# Side-chain substitutions in a minibinder against an HTH merR-type domain-containing protein

The target is an HTH merR-type domain-containing protein from Alphaproteobacteria.

Target sequence: MARSRIIYTLKEVAEMIGENLELIEEVTANSDNISEGELLYVRDGSEYGTKGLTENGVDELQNLLADIRTWDGGIRQFLVDEQCDPDVVERVMADEMKRGL

Starting binder sequence: SLNLPPEEREVLEKILHIIEKIRDAIRSLLEFLAKYGVPDAGGNLPGGYSPEEEAEILRVIAGYKSRIRKYVRKLIGNIRKLIELIRERLQ

The predicted pose of the binder on its target:
């Protein structure tokens, strides 16, 4: 019997793994950060649809974030390199400091 | 500015940006190695460090290598995308 494949919205992922939603949105905005087929777009009747990650995509995201946190400048420098909106960078970093990350 | 279709120009600009980030990361790695030493084939630093100091130095080096590897992979992917776009246009 075939099993259903579970796809998690970015909001659900943020809650599941304890990460800032805007950070996850920035990581997934650039398609070259997550393996092809693990980041999916769901047409759900909303104007723009909803992005989702497979279980493997969530694992990749977690591994990537852990890796980035070992880099000089960490999450902040990564977001700058991704040309993230400065206001978003500051909100993410404020949340990171609050969480001790 | 270049007379390219917007999508090709956007990918090219991304490629150039990634190259800058690779250069920055390599420069930072080389400066770090000049200061703390280059690990040998066995992963050992030239002497004088405690085990804790050596572990931290090696961790920083690994971080730079990880960043460089990540951006090189991105570079290759974007170059392939640019080639595909050009091929489609010139058919």
């Amino acid at each position: 019997m075939a099993r259903s494949r579970i796809i998690y919205t970015l909001k659900e992922v943020a809650e599941m793994i304890g990460e800032n939603l805007e950070l996850i949105e920035e990581v997934t905005a650039n398609s070259d950060n997550i393996s092809e087929g693990e980041l999916l777009y769901v047409r759900d009747g909303s104007e723009y649809g909803t992005k989702g990650l497979t279980e493997n995509g969530v694992d990749e995201l977690q591994n990537l974030l852990a890796d980035i946190r070992t880099w000089d400048g960490g999450i902040r420098q990564f977001l700058v390199d991704e040309q993230c909106d400065p206001d978003v960078v500051e909100r993410v970093m404020a949340d990171e400091m609050k969480r001790g990350l | 500015s270049l007379n390219l279709p917007p999508e090709e120009r956007e990918v090219l600009e991304k490629i150039l940006h990634i190259i800058e980030k690779i250069r920055d990361a390599i420069r930072s790695l080389l400066e770090f190695l000049a200061k703390y030493g280059v690990p040998d084939a066995g992963g050992n630093l030239p002497g004088g460090y405690s085990p804790e100091e050596e572990a931290e130095i090696l961790r920083v080096i690994a971080g730079y290598k990880s960043r460089i590897r990540k951006y090189v992979r991105k570079l290759i992917g974007n170059i392939r995308k640019l080639i595909e776009l050009i091929r489609e246009r010139l058919q």

Every structure and binding effect described here is a computer prediction rather than a measurement.

## 1. R67->M

With R67->M in the binder's second helix, predicted affinity is much lower than for the starting design. The arginine lies against target W71 and hydrogen-bonds to the backbone of target D72. Methionine cannot donate that bond, which may matter, but the variant has no reliable pose to inspect.

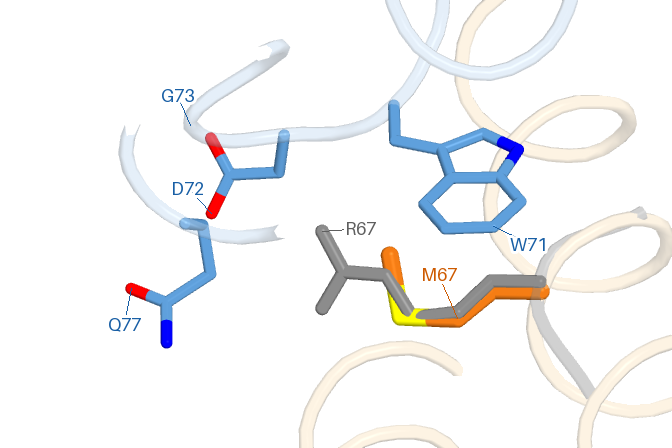
R67->M overlaid on the earlier pose near target W71 and D72, with the old side chain gray, the new one orange and target residues blue. Each close-up shows one of several predicted models, with close polar atoms joined by dashes; a bond that most other predictions lack is treated as absent in the text.

## 2. K21->R

K21->R, in the first helix, is expected to give a weaker binder. The lysine rests against target D81 and forms a salt bridge with it. Arginine keeps the charge, so its bulkier tip may be responsible, though its placement is uncertain.

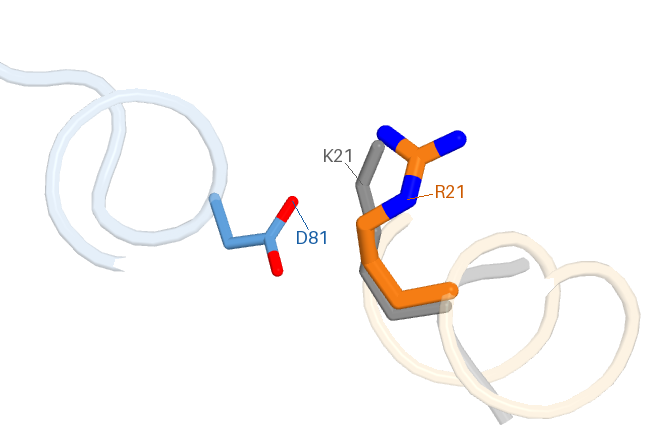
K21->R beside target D81.

## 3. K74->Y

Predicted affinity is far lower after K74->Y in the second helix. The lysine forms salt bridges with target D32 and E82 and a hydrogen bond with target N33. No dependable pose emerges, but a large neutral ring plausibly suits this acidic patch poorly.

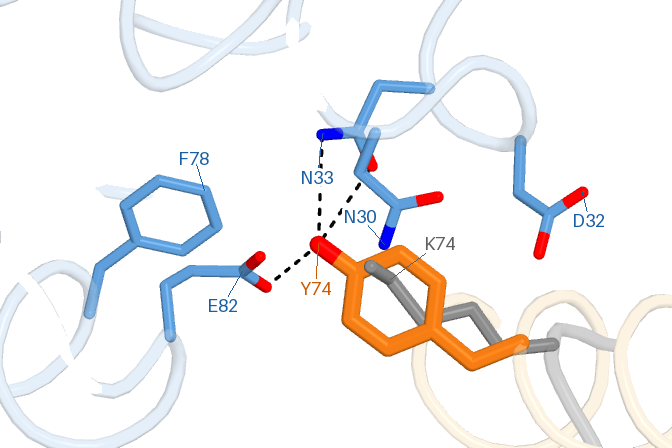
K74->Y among target D32, N33 and E82.

## 4. K21->Q and R67->M

Pairing K21->Q with R67->M yields what is expected to be a much weaker binder, with no clear binding position. The substitutions remove the groups that bond to target D81 and D72. Since R67->M is already very costly alone, glutamine's share is unknown.

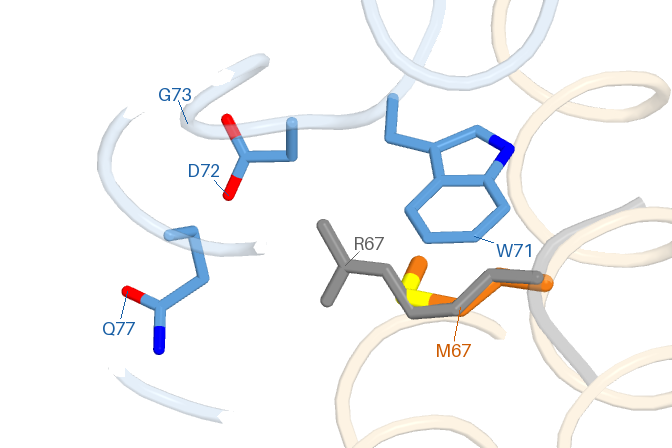
R67->M overlaid on the earlier pose near target W71, D72 and Q77.

## 5. K14->Y and R67->K

With K14->Y and R67->K, predicted affinity is higher, and this variant becomes the working design. In the first helix, K14 only grazes target N30, whereas tyrosine sits against it and hydrogen-bonds to target N30 and D32. K67 stays against target W71 and trades the bond to target D72 for a salt bridge with target D81. Binder Y71 also settles against target W71, and binder K70 bonds to the backbone of target N33. Either substitution could account for the gain.

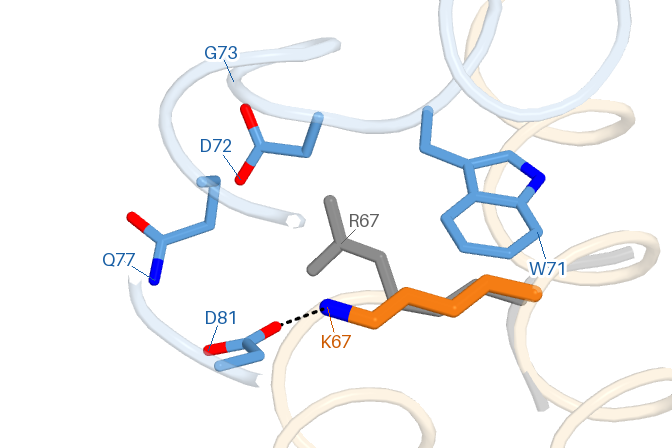
R67->K near target W71, D72 and D81.

## 6. K70->I and K74->H

The second-helix pair K70->I and K74->H leaves predicted affinity far lower. K70 lies against target L64 and W71 and bonds to the backbone of target N33, while K74 pairs with target D32 and E82. The shorter, largely uncharged replacements probably cannot maintain this network, although their contacts are unresolved.

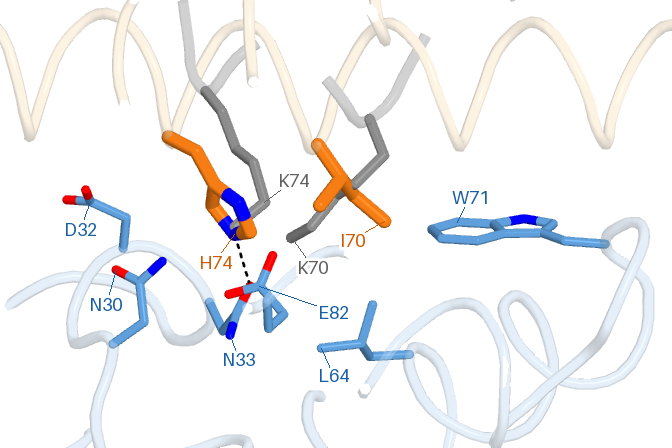
K70->I and K74->H near target D32, N33, L64, W71 and E82.

## 7. S66->R

A much weaker binder is expected from S66->R in the second helix. The small serine hydrogen-bonds to target W71. Arginine may be too long to reproduce that bond, but the modelled complex is too uncertain to show this.

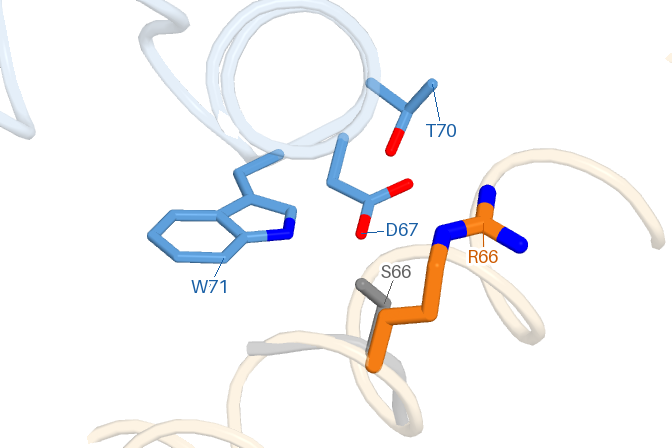
S66->R overlaid on the earlier pose near target D67, T70 and W71.

## 8. S66->W and K74->N

For S66->W with K74->N, predicted affinity is much lower. The variant gives up both the hydroxyl that bonds to target W71 and the charge that pairs with target D32 and E82. It has no trustworthy pose, and the two effects cannot be separated.

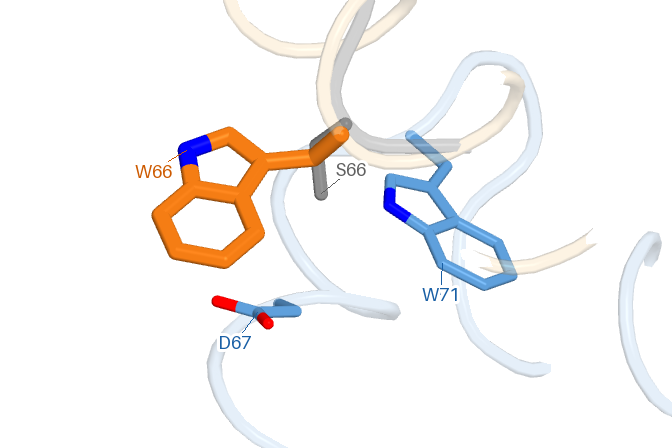
S66->W overlaid on the earlier pose beside target D67 and W71.

## 9. H17->Y and K67->Y

The variant carrying H17->Y and K67->Y is expected to be a weaker binder. In the first helix, Y17 keeps histidine's hydrogen bond to the backbone of target D81. Y67 still touches target W71 but offers D81 a hydrogen bond in place of a salt bridge, and binder K21 stops resting against D81. A looser hold on this aspartate may explain the decline.

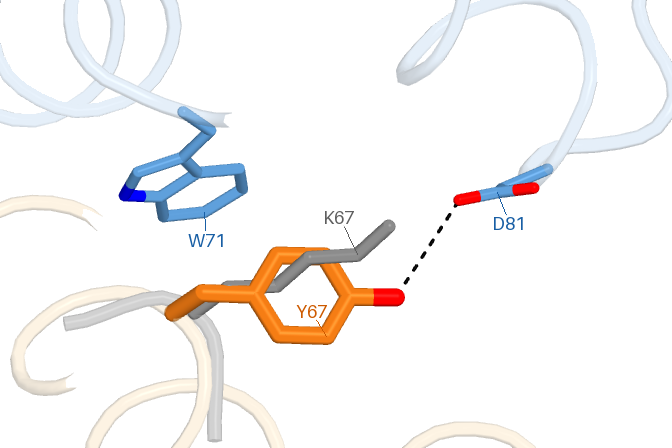
K67->Y beside target W71 and D81.

## 10. G63->Y

G63->Y, in the second helix, makes predicted affinity far lower. Glycine just brushes target T70 and W71, so there may be no room for a ring. Without a reliable pose, crowding remains an inference.

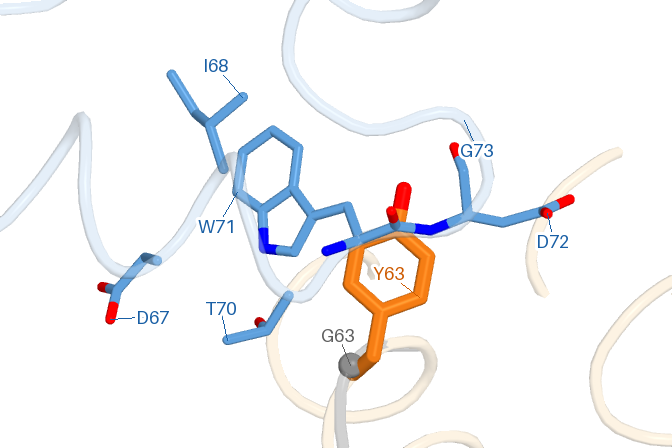
G63->Y overlaid on the earlier pose near target T70, W71 and D72.

## 11. K21->I

K21->I is expected to make a stronger binder and joins the working design. Isoleucine keeps the contact with target D81 but loses the salt bridge, so the contacts alone do not explain the gain. Perhaps a compact hydrophobic side chain costs less to hold in place than flexible, well-hydrated lysine or arginine.

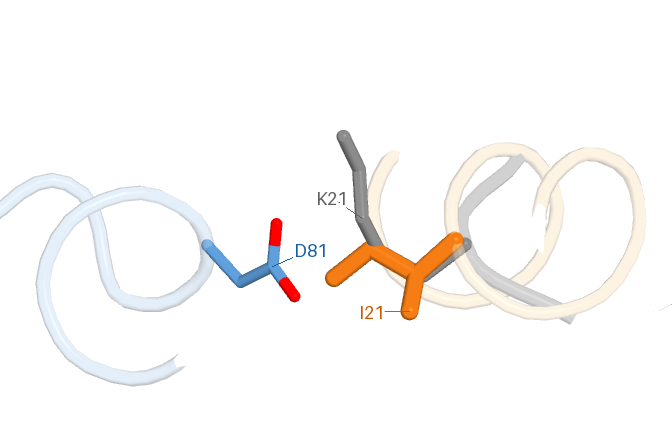
K21->I beside target D81.

## 12. I21->T and S66->E

Predicted affinity is much lower with I21->T and S66->E. Threonine touches target D81 as isoleucine does, while glutamate replaces the hydrogen bond to target W71 with a negative charge near target D67. Binder Y71 also shifts from target W71 to D81, and binder K70 gains a bond to target N33. Charge repulsion is a plausible cause, though neither substitution is tested alone.

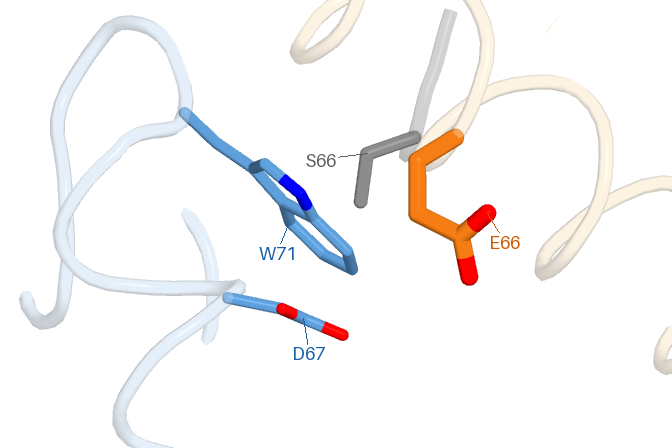
S66->E beside target D67 and W71.

## 13. G63->Y

Applied to the working design that now carries I21, G63->Y is again expected to give a far weaker binder. Glycine's light touch on target T70 and W71 gives way to an uncertain pose, consistent with limited space here.

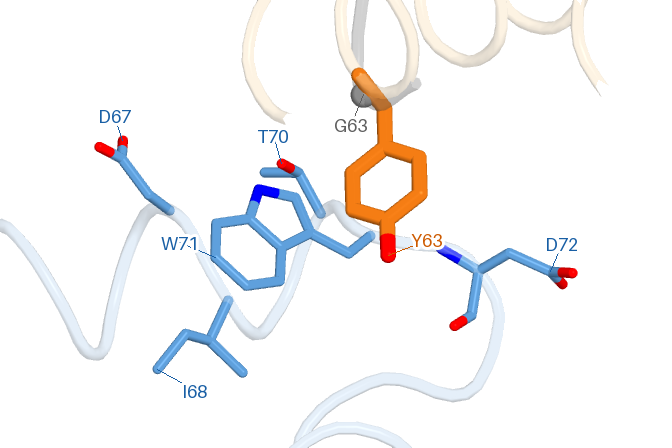
G63->Y overlaid on the earlier pose near target D67, T70 and W71.

## 14. K70->F and G77->K

Together, K70->F and G77->K give higher predicted affinity, and both enter the working design. Phenylalanine keeps lysine's contacts with target L64 and W71 and adds target F78, a hydrophobic group that should suit an aromatic ring. Further along the second helix, G77 has no lasting contact, whereas lysine hydrogen-bonds to the backbone of target D32. Either may drive the gain, which comes despite binder K74 losing its salt bridge to target E82.

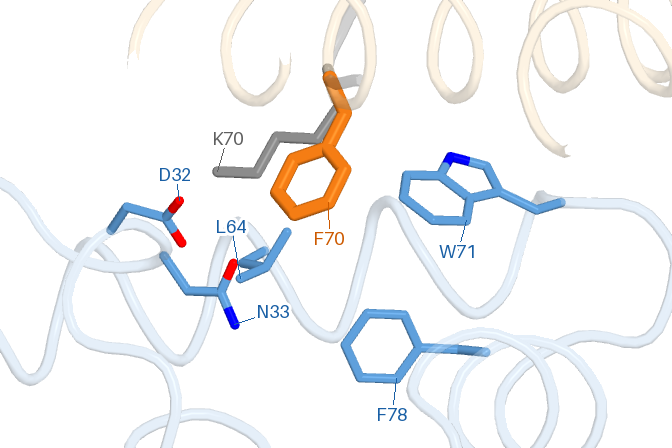
K70->F among target L64, W71 and F78.

## 15. K67->G

After K67->G, predicted affinity is lower. The salt bridge to target D81 disappears, glycine hardly reaches target W71, and binder Y71 loses its contact with that tryptophan too. Binder K74 regains its bridge to target E82, apparently without making up the loss. This single substitution shows that K67 contributes in the model.

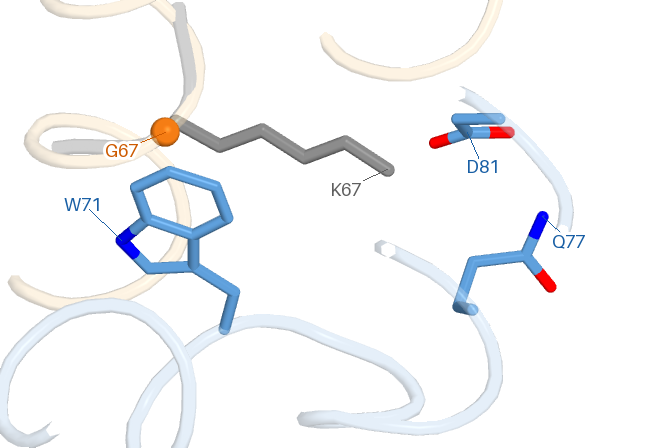
K67->G near target W71, Q77 and D81.

## 16. Y14->F and K67->E

A weaker binder is expected when Y14->F accompanies K67->E. Y14 now hydrogen-bonds to target N30 and E82, which phenylalanine, lacking the hydroxyl, only skims. E67 stays against target W71 but puts a like charge beside target D81. At target E82, binder Y71 loses a hydrogen bond while binder K74 regains its salt bridge. Both substitutions could contribute to the decline.

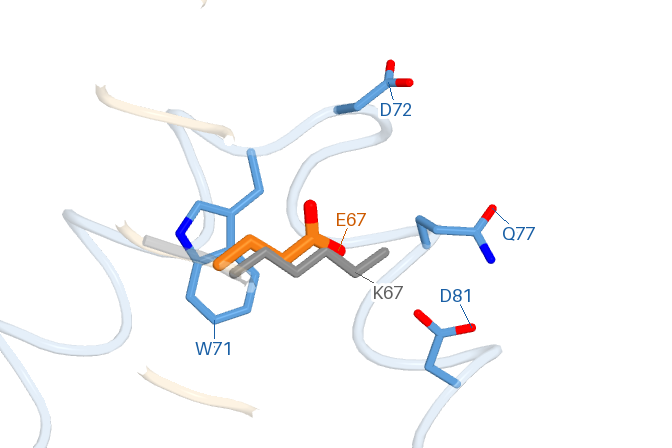
K67->E near target W71 and D81.

## 17. I21->V and K67->A

Combining I21->V with K67->A results in lower predicted affinity. Valine still meets target D81 and alanine still meets target W71, but the salt bridge to D81 is gone. Target E82 again exchanges its bond with binder Y71 for a bridge with binder K74. The missing charge fits the K67->G result, though valine may also play a part.

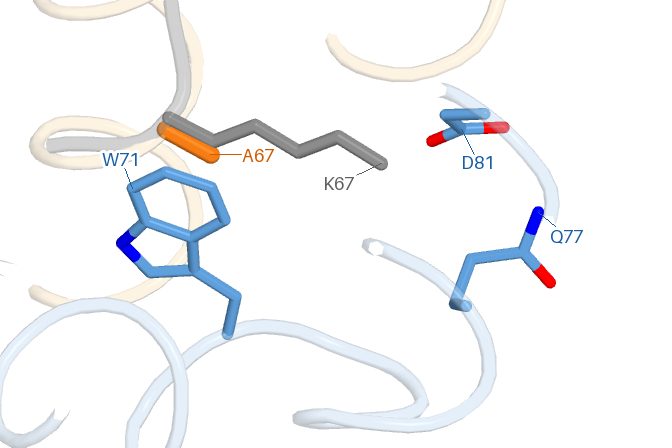
K67->A near target W71, Q77 and D81.

## What this target wants from a binder

The best design is variant 14, which carries K14->Y, K21->I, R67->K, K70->F and G77->K. Its predicted affinity is far higher than the starting design's, and its interface is modelled with confidence.

Final binder sequence: SLNLPPEEREVLEYILHIIEIIRDAIRSLLEFLAKYGVPDAGGNLPGGYSPEEEAEILRVIAGYKSKIRFYVRKLIKNIRKLIELIRERLQ

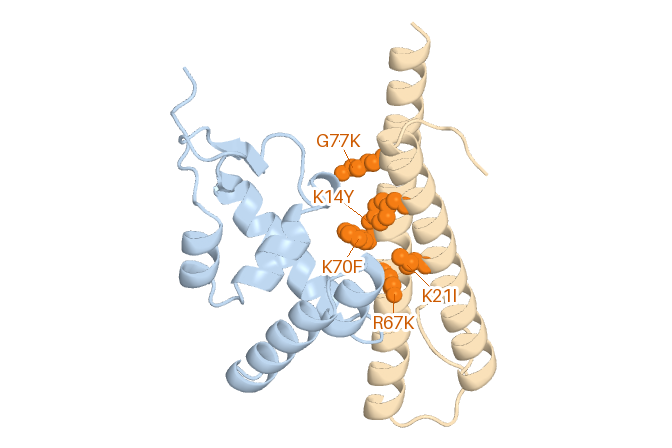
The final complex, with the target pale blue, the binder pale orange and side chains that differ from the start as orange spheres.

On the binder's second helix, the predictions favor an aromatic F70 against target L64, W71 and F78, flanked by positive charges: K67 for target D81 and K74 for target D32. Binder K77 and N78 add hydrogen bonds to D32, while binder Y64 and Y71 lie against target D72 and W71, respectively. Small residues are preferred at binder positions 63 and 66, with S66 bonding to target W71.

On the first helix, they favor hydrophobic I21 against target D81, with H17 bonding to that residue's backbone and Y14 to target N30 and E82. Y14, F70 and K77 each arrive in a paired substitution, so their individual value is less certain.

The predictions argue against bulk at binder positions 63 and 66, negative charge at 66 or 67, arginine at 21, and removing the positive charge at 67 or 74.